Mutating a nanobody against a DUF1653 domain

The chemical problem at this site was to fit a surface where aromatic and aliphatic side chains lie among charges of both signs. A binder that covers the nonpolar patches must also accommodate the charged groups beside them. The target was a DUF1653 domain-containing protein from Oscillospiraceae. All structures and changes in binding described here were predicted, and none was measured.

Target sequence: MAGRRICAGYYRRYDGKTVYVISTATDADTGEEIVIWTTYPFADVPRYCTSSKKSFCSFMEVNGERRAKYKRLMNMKISEAAIERLEDEGFRGPVRKRHCR

Starting nanobody: QVQLQESGGGLVQAGESLRLSCAASGGTFSRYDMGWFRQAPGKEREFVASIDAKYGTTYAMDFVKGRFTISRDNSKNTLYLQMNSLKPEDTAVYYCAAARGSPAGPLPEEYDYWGQGTQVTVSS

Predicted structure:
């Protein structure tokens, strides 16, 4: 899991919250891969968060049972309006293409 | 407005146990999602565990791997972190946090109220 590519798309956080992963990036100072995401539904003034890929791909215990910290929601697709909003904010490429692999 | 005060930190040997307490005052404790965070020197504040108000569901990071147990006692307005099999890597200041909204997750900014912290030092 830690070595897998993190695809743009919707993810369910361990506590039920939904987030949208926009892309990954490399931390210029540490070389560590990071994941960039925002909340769902998209806020009028969006808040962008980062997590290391290692942390993003890690596990939680929920009432003592192991659960992925984030699980991809393969059946949830980003709307065209949301794509346009992200592009207006400078995120291009990955949000328009489903070329994750 | 709730006020939080941690206690129970100290110096212990690797393999030993500690129980941290967080006393809450000035609010309706039973309505808050509660969490424990820790911060080692030179590192960012790190989520450890949380317990929700509504169902008592506990969440813990995999790195504690069953060694830490979060619990709450609403009759005493107190949150606990039982820390077993302590390792030097657990050395940090531990913070208690409370959130008015649900669900409160692993991000520090999801929590509205914070204690001052209690130092836990684990020697080898």
């Amino acid at each position: 899991m830690a070595g897998r590519r993190i695809c743009a798309g919707y993810y369910r956080r361990y506590d039920g919250k939904t987030v949208y992963v926009i892309s990954t990036a490399t931390d210029a100072d540490t070389g560590e891969e990071i994941v960039i995401w925002t909340t769902y539904p998209f806020a009028d003034v969006p808040r962008y968060c980062t997590s290391s890929k290692k942390s993003f791909c890690s596990f939680m215990e929920v009432n003592g049972e192991r659960r992925a910290k984030y699980k991809r929601l393969m059946n949830m697709k980003i709307s065209e309006a949301a794509i346009e909003r992200l592009e207006d904010e400078g995120f291009r490429g990955p949000v328009r293409k489903r070329h994750c692999r | 407005q709730v006020q939080l005060q941690e206690s129970g930190g100290g110096l212990v040997q690797a393999g030993e146990s500690l129980r941290l307490s967080c006393a809450a005052s000035g609010g309706t404790f039973s309505r808050y999602d509660m969490g424990w965070f820790r911060q080692a020197p030179g590192k960012e504040r790190e989520f450890v565990a949380s317990i929700d108000a509504k169902y008592g569901t506990t969440y813990a990071m995999d790195f504690v791997k069953g060694r830490f147990t979060i619990s709450r006692d609403n009759s005493k307005n107190t949150l606990y972190l039982q820390m077993n099999s302590l390792k030097p890597e657990d050395t940090a200041v531990y913070y208690c946090a409370a959130a008015r909204g649900s669900p409160a997750g692993p991000l520090p900014e999801e929590y509205d109220y914070w204690g001052q912290g209690t130092q836990v030092t684990v020697s080898s």

Numbering ran sequentially along each chain, not by an antibody scheme. In the starting model, the binder's CDR2 and adjoining framework lay along target residues 59 to 63, with backbone hydrogen bonds to F59, E61 and N63. CDR3 reached toward the target's R13, Y14, D15, K17, W37 and R47. Each candidate was made from the best design so far, the incumbent, and compared with it. Mutated residues below are always the binder's, and the residues they touch are the target's.

The first candidate combined Y59R, L107G and E110F. In CDR2, Y59 had rested against Y14, D15 and V62. In CDR3, L107 had covered W37, and E110 had formed salt bridges with R13 and K17. Computed binding went down sharply, and no reliable complex emerged. Nonpolar cover and charge pairing had been removed together, so no single mutation could be blamed.

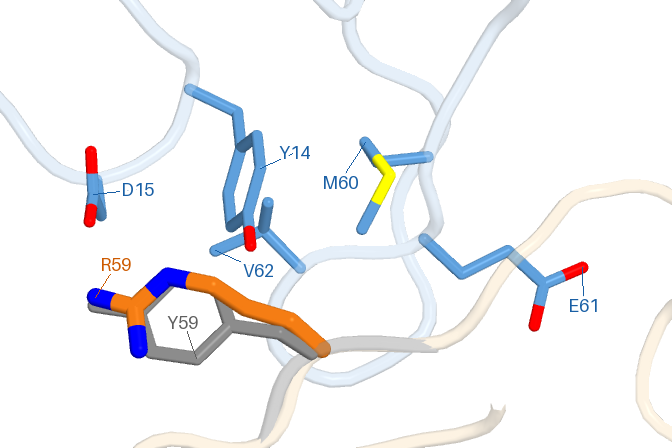
Y59R, laid onto the earlier pose, is shown near target Y14, D15 and V62, with the old side chain gray, the new one orange and target residues blue. Throughout, dashed lines are the polar contacts of just the one model drawn; some don't hold up in repeat predictions, and the text doesn't count them.

P103D, A104P and E110R altered CDR3, where P103 had lain against D15, A104 had grazed it, and E110 had paired with R13 and K17. Predicted binding was about unchanged. P104 and R110 found no lasting partner, but D103 formed a salt bridge with K17, perhaps compensating for the lost glutamate. The incumbent stayed.

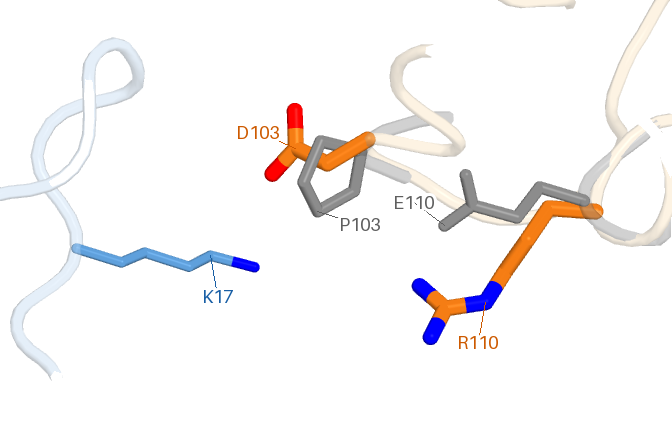
P103D and E110R are shown with target K17, the old binder laid onto the new pose.

G56I and G105A added side chains to glycines that had only brushed the target, G56 at N63 and G105 at R13, Y14 and D15. The pair was computed to be unfavorable, and the binder could not be placed with confidence. Either site may have lacked room or needed glycine's backbone freedom.

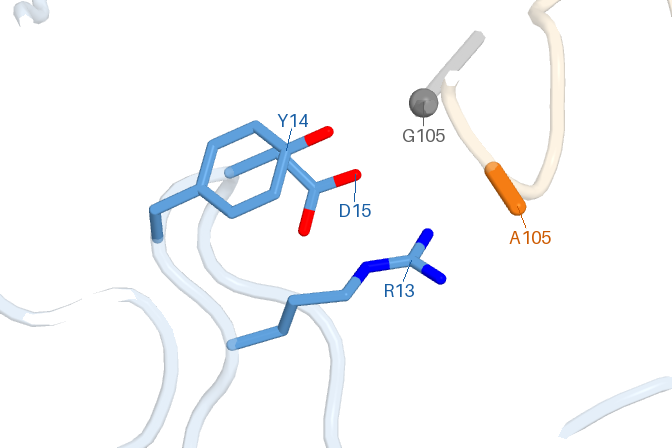
G105A is shown beside target R13, Y14 and D15.

Y59D alone replaced the ring that met Y14, D15 and V62 with a short acid. It was predicted to bind much worse and gave no dependable pose. A carboxylate close to the target's D15 and E61 would plausibly be repelled.

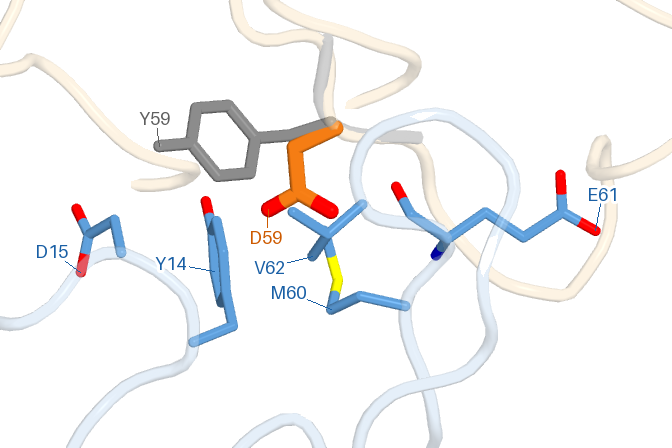
Y59D, laid onto the earlier pose, is shown with target Y14, D15, E61 and V62.

Y59R returned with G105D and P106G. Besides the same tyrosine, this changed the glycine skimming R13, Y14 and D15 and the proline seated against R13, Y14 and K69. The modelled interface deteriorated badly, again without a trustworthy structure. Burying new charges while loosening the loop could account for it.

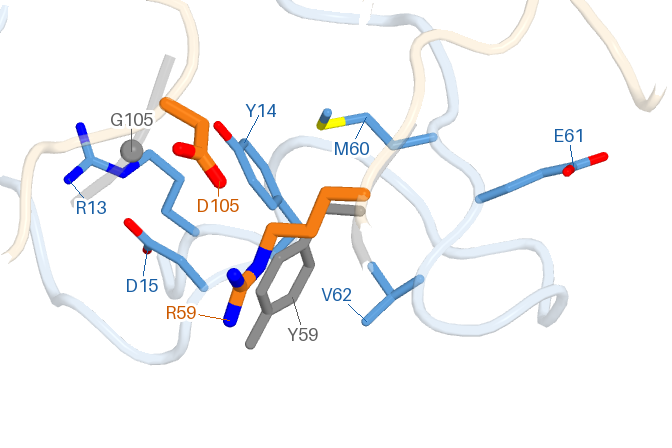
Y59R and G105D are shown among target R13, Y14, D15 and V62.

A104G and L107Y came next, at the alanine that grazed D15 and the leucine on W37. This candidate was predicted to bind better and became the incumbent. Y107 kept the W37 contact and added a hydrogen bond to Y70, while G104 only brushed R13 and D15. A ring with a hydroxyl seemed suited to these aromatic neighbors, although the glycine may also have contributed.

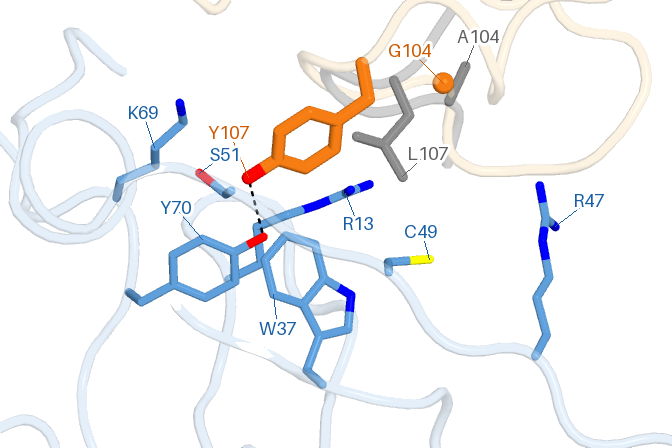
L107Y and A104G are shown with target R13, W37 and Y70.

E109W exchanged a CDR3 glutamate, salt-bridged to R47, for tryptophan. Computed binding went up, and the mutation was carried forward. W109 lay against the same arginine. An indole offers a broad face to an arginine side chain, which may be worth more than an ion pair competing with water.

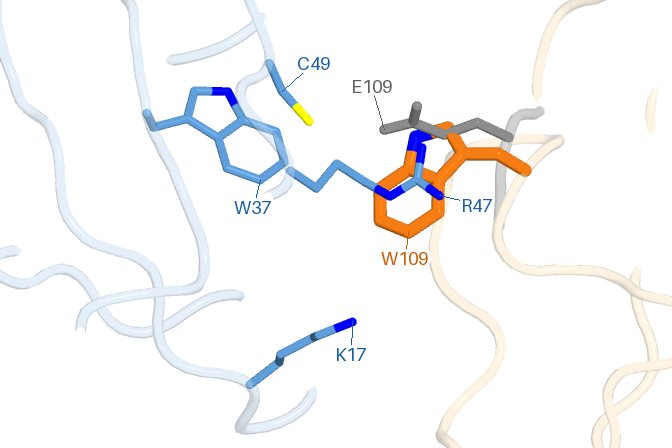
E109W is shown with target W37, R47 and C49.

Y107E put an acid in place of the tyrosine that touched W37 and hydrogen-bonded to Y70. It was expected to hurt binding. E107 still reached W37, and the binder's W109 gained contact with C49, but the Y70 bond was gone. This single change suggested that the tyrosine mattered in its own right.

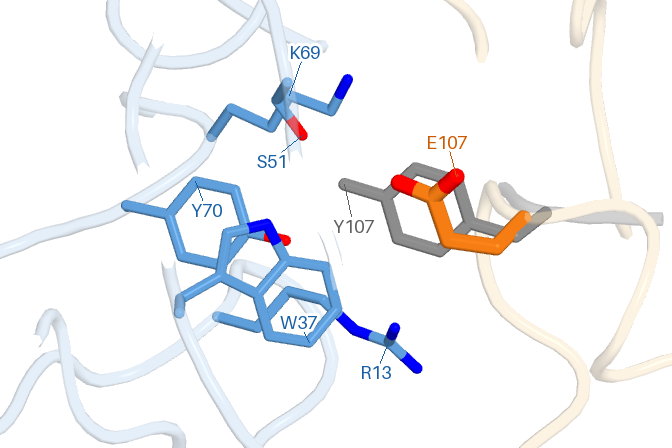
Y107E is shown with target W37 and Y70.

P103R replaced a proline that now made only glancing contact with R13 and D15. The computed effect was neutral. R103 formed a salt bridge with D44 and the binder's S102 backbone bonded to K17, but E110 lost its pairing with K17. Gains and losses apparently cancelled, and the mutation was not kept.

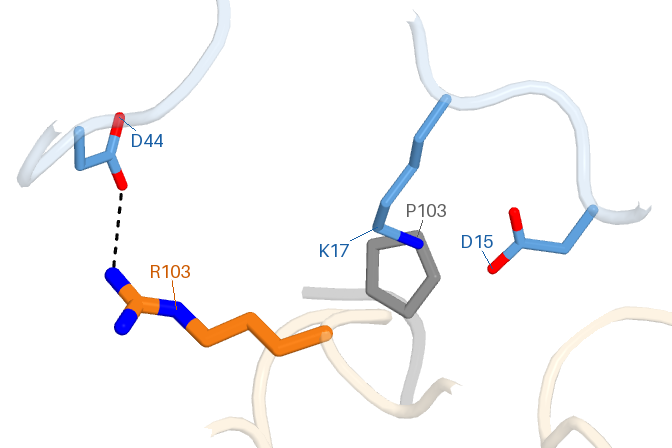
P103R is shown with target D15, K17 and D44.

P106F and Y107G changed the proline against R13, Y14 and K69 and the tyrosine at W37 and Y70. The combination was computed to be strongly unfavorable. F106 met Y14 and M60, G107 held nothing steadily, and the binder's F47 and M61 lost contact with M60. Uncovering W37 probably cost binding, and the phenylalanine may have displaced framework residues from M60.

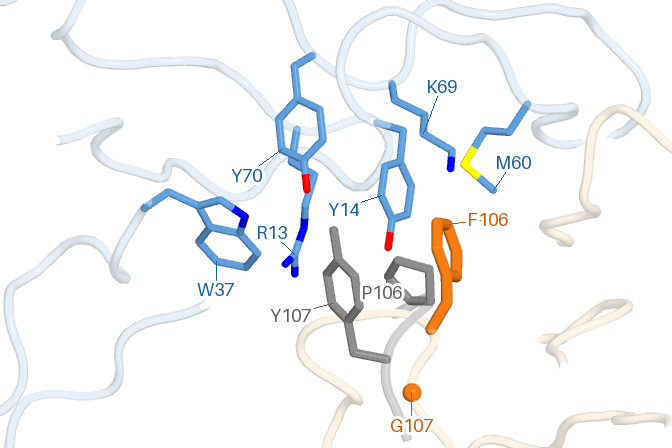
P106F and Y107G are shown with target Y14, W37, M60 and Y70.

T58H, W109Q and E110Y touched both loops. T58 had hydrogen-bonded to N63 through backbone and side chain, W109 had leaned on R47, and E110 had paired with R13 and K17. The candidate was predicted to bind far worse. With no credible pose, the loss could not be traced to particular contacts.

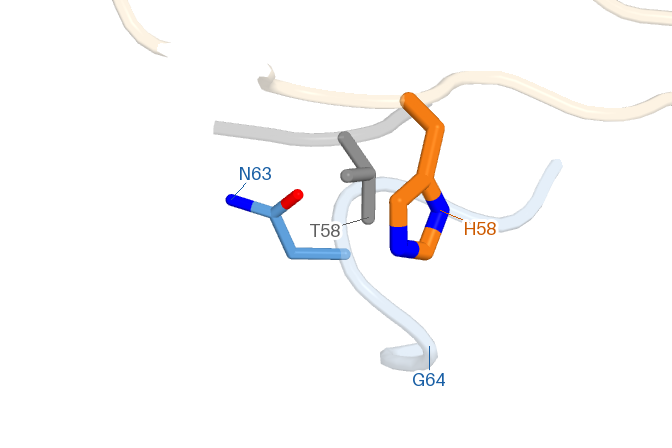
T58H is shown beside target N63 and G64.

Y59S shortened the side chain that spanned Y14, D15 and V62. Computed binding held about level, so the incumbent remained. S59 retained only the Y14 contact. The ring therefore seemed dispensable, and the earlier result with aspartate more likely reflected its charge than its small size.

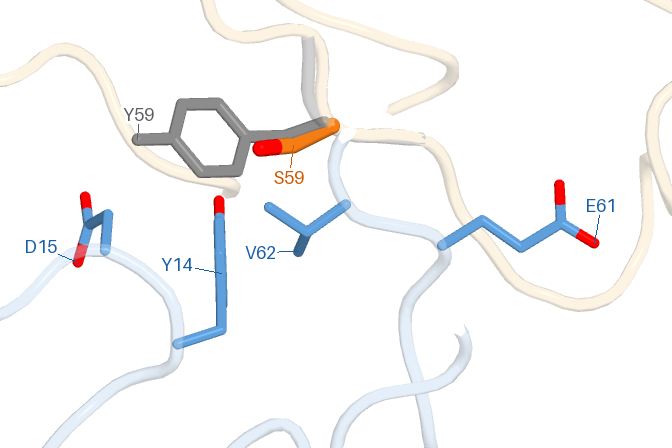
Y59S is shown with target Y14, D15 and V62.

Another candidate joined T58A, P106Q and Y107L, at residues that had engaged N63, the R13/Y14/K69 cluster, and W37 with Y70, respectively. The modelled interface deteriorated greatly. A58 kept its backbone bonds to N63, but Q106 touched only Y14, and L107 reached W37 without bonding to Y70. New backbone bonds from CDR3 to K17 and Y14 apparently did not offset these side-chain losses.

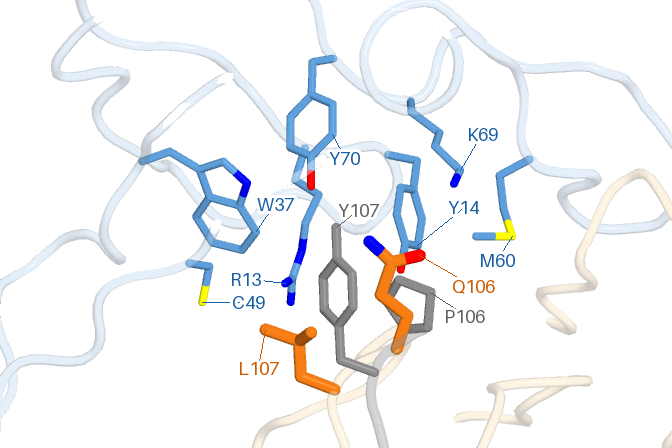
P106Q and Y107L are shown with target R13, Y14, W37, K69 and Y70.

G105L, Y107G and W109D enlarged the glycine near R13, Y14 and D15 and removed the rings at W37 and R47. Computed binding fell steeply. The pose shifted, with L105 now against W37 and neither G107 nor D109 holding a partner. The binder's P106 left R13 and Y14, and E110 left R13, suggesting that the loop had slipped from its seat.

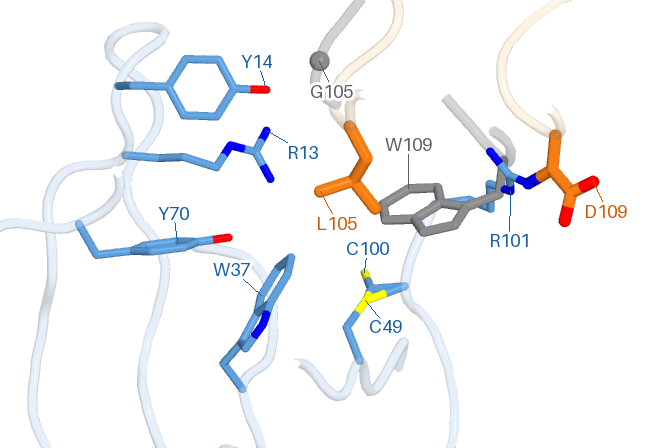
G105L and W109D are shown with target R13, Y14, W37 and C49.

F29I, in CDR1 and without a stable target contact, accompanied Y107L and W109E, which restored the original residues facing W37 and R47. The set was expected to hurt considerably. I29 stayed out of contact, L107 touched W37 and C49, and E109 scarcely reached R47. Giving up both rings was the likeliest cause, though an indirect effect of F29I remained possible.

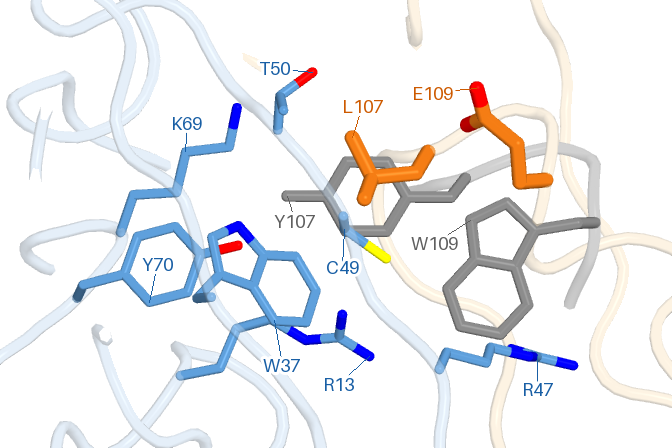
Y107L and W109E are shown with target W37, R47, C49 and Y70.

P106F was then paired with Y107N and E110T, replacing the residues at the R13/Y14/K69 cluster, at W37 and Y70, and in the salt bridges to R13 and K17. Predicted binding was much worse. F106 contacted Y14 and K69 and bonded to Y14 through its backbone, but N107 and T110 were left unengaged. The short polar side chains probably could not reach far enough.

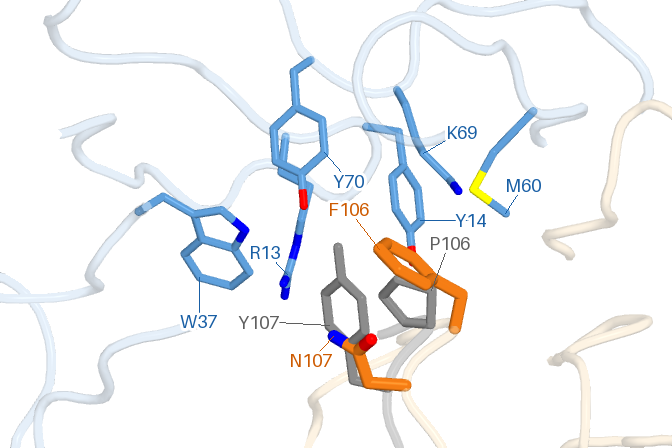
P106F and Y107N are shown with target Y14, W37, K69 and Y70.

Y59S and P103R reappeared with P106L. The old residues had met Y14, D15 and V62 (Y59), grazed R13 and D15 (P103), and rested against R13, Y14 and K69 (P106). The modelled interface improved, and all three mutations entered the incumbent. S59 touched Y14, R103 merely brushed K17, and the binder's G104 backbone bonded to K17 while E110 released it. L106 kept the proline's partners and added a backbone hydrogen bond to Y14, perhaps because leucine has the amide hydrogen that proline lacks. The other mutations had each been neutral alone, which pointed to P106L, but it was never tested separately.

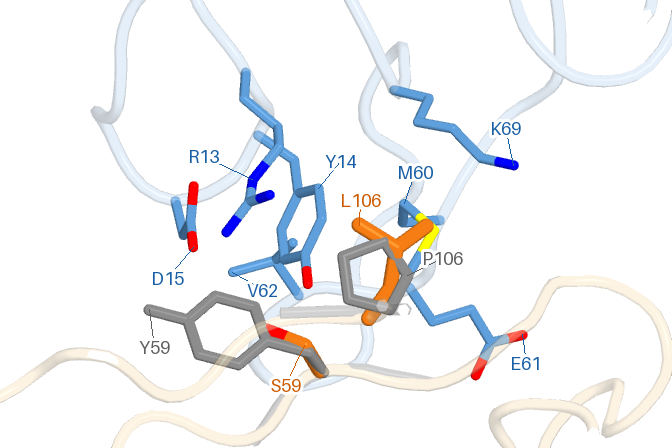
P106L and Y59S are shown with target R13, Y14, V62 and K69.

S59A and S102Y replaced serines that had, respectively, touched Y14 and bonded to K17 through the backbone. Computed binding hardly moved, and neither was kept. A59 still met Y14, while Y102 only skimmed K17. The hydroxyl at position 59 appeared unnecessary.

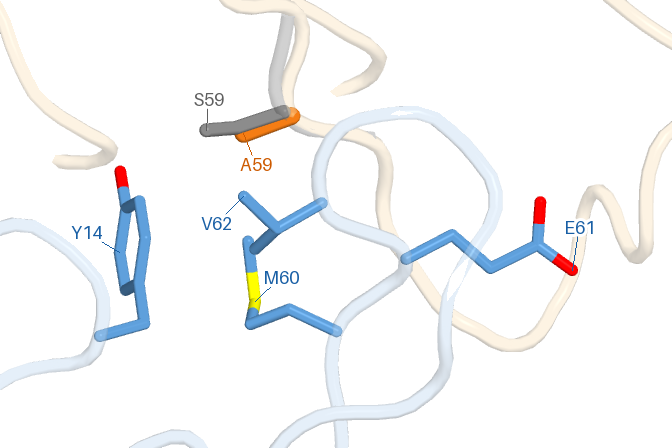
S59A is shown with target Y14, M60, E61 and V62.

S102R and L106F changed the serine bonded to K17 and the leucine at R13, Y14 and K69. The pair was computed to be highly unfavorable. F106 kept those neighbors and added Y70, but lost the backbone bond to Y14. R102 had no stable partner, and the binder's G104 no longer bonded to K17. Crowding by the ring or repulsion between R102 and K17 may have outweighed new contacts elsewhere.

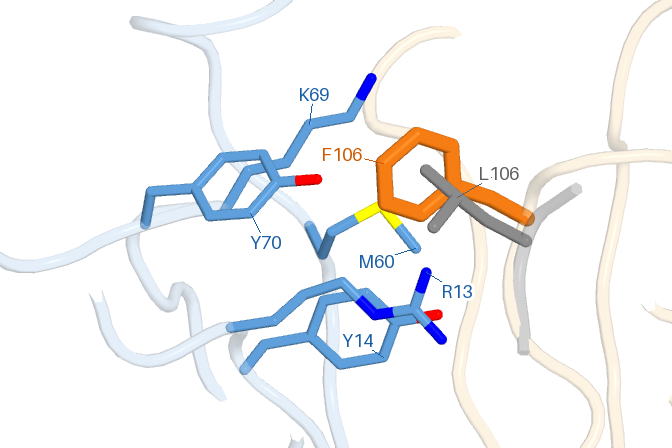
L106F is shown with target R13, Y14, K69 and Y70.

The best design overall carried Y59S, P103R, A104G, P106L, L107Y and E109W. It was predicted to bind far better than the start, with a confidently modelled interface.

Final nanobody: QVQLQESGGGLVQAGESLRLSCAASGGTFSRYDMGWFRQAPGKEREFVASIDAKYGTTSAMDFVKGRFTISRDNSKNTLYLQMNSLKPEDTAVYYCAAARGSRGGLYPWEYDYWGQGTQVTVSS

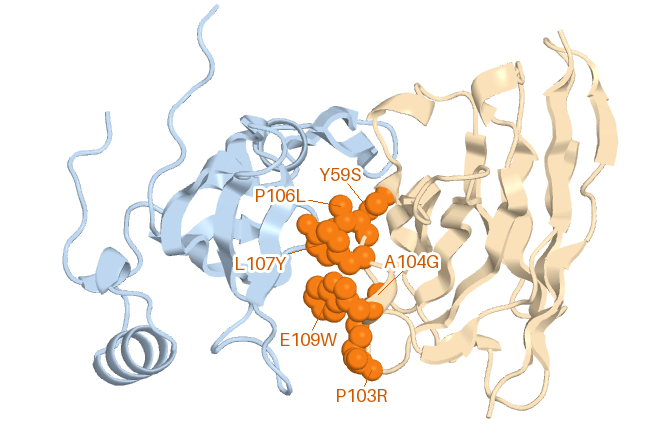
The final complex is shown with the target pale blue, the binder pale orange and the mutated side chains as orange spheres.

The predictions favored an interface held at one end by backbone bonds from binder T58 and A60 to target N63 and E61, with binder F47 and M61 around target M60. In CDR3 they favored tyrosine at 107 to cover W37 and bond to Y70, tryptophan at 109 against R47, and probably leucine at 106 against R13, Y14 and K69. Binder E110 paired with R13, although its loss was tolerated in the candidate with an acid at 103. Position 59 accepted tyrosine or a small neutral residue, and 103 was permissive. The predictions argued against charge at 59, most clearly aspartate, and against replacing Y107 or W109. They also disfavored enlarging G105 or placing phenylalanine at 106, though those changes were seen only alongside others.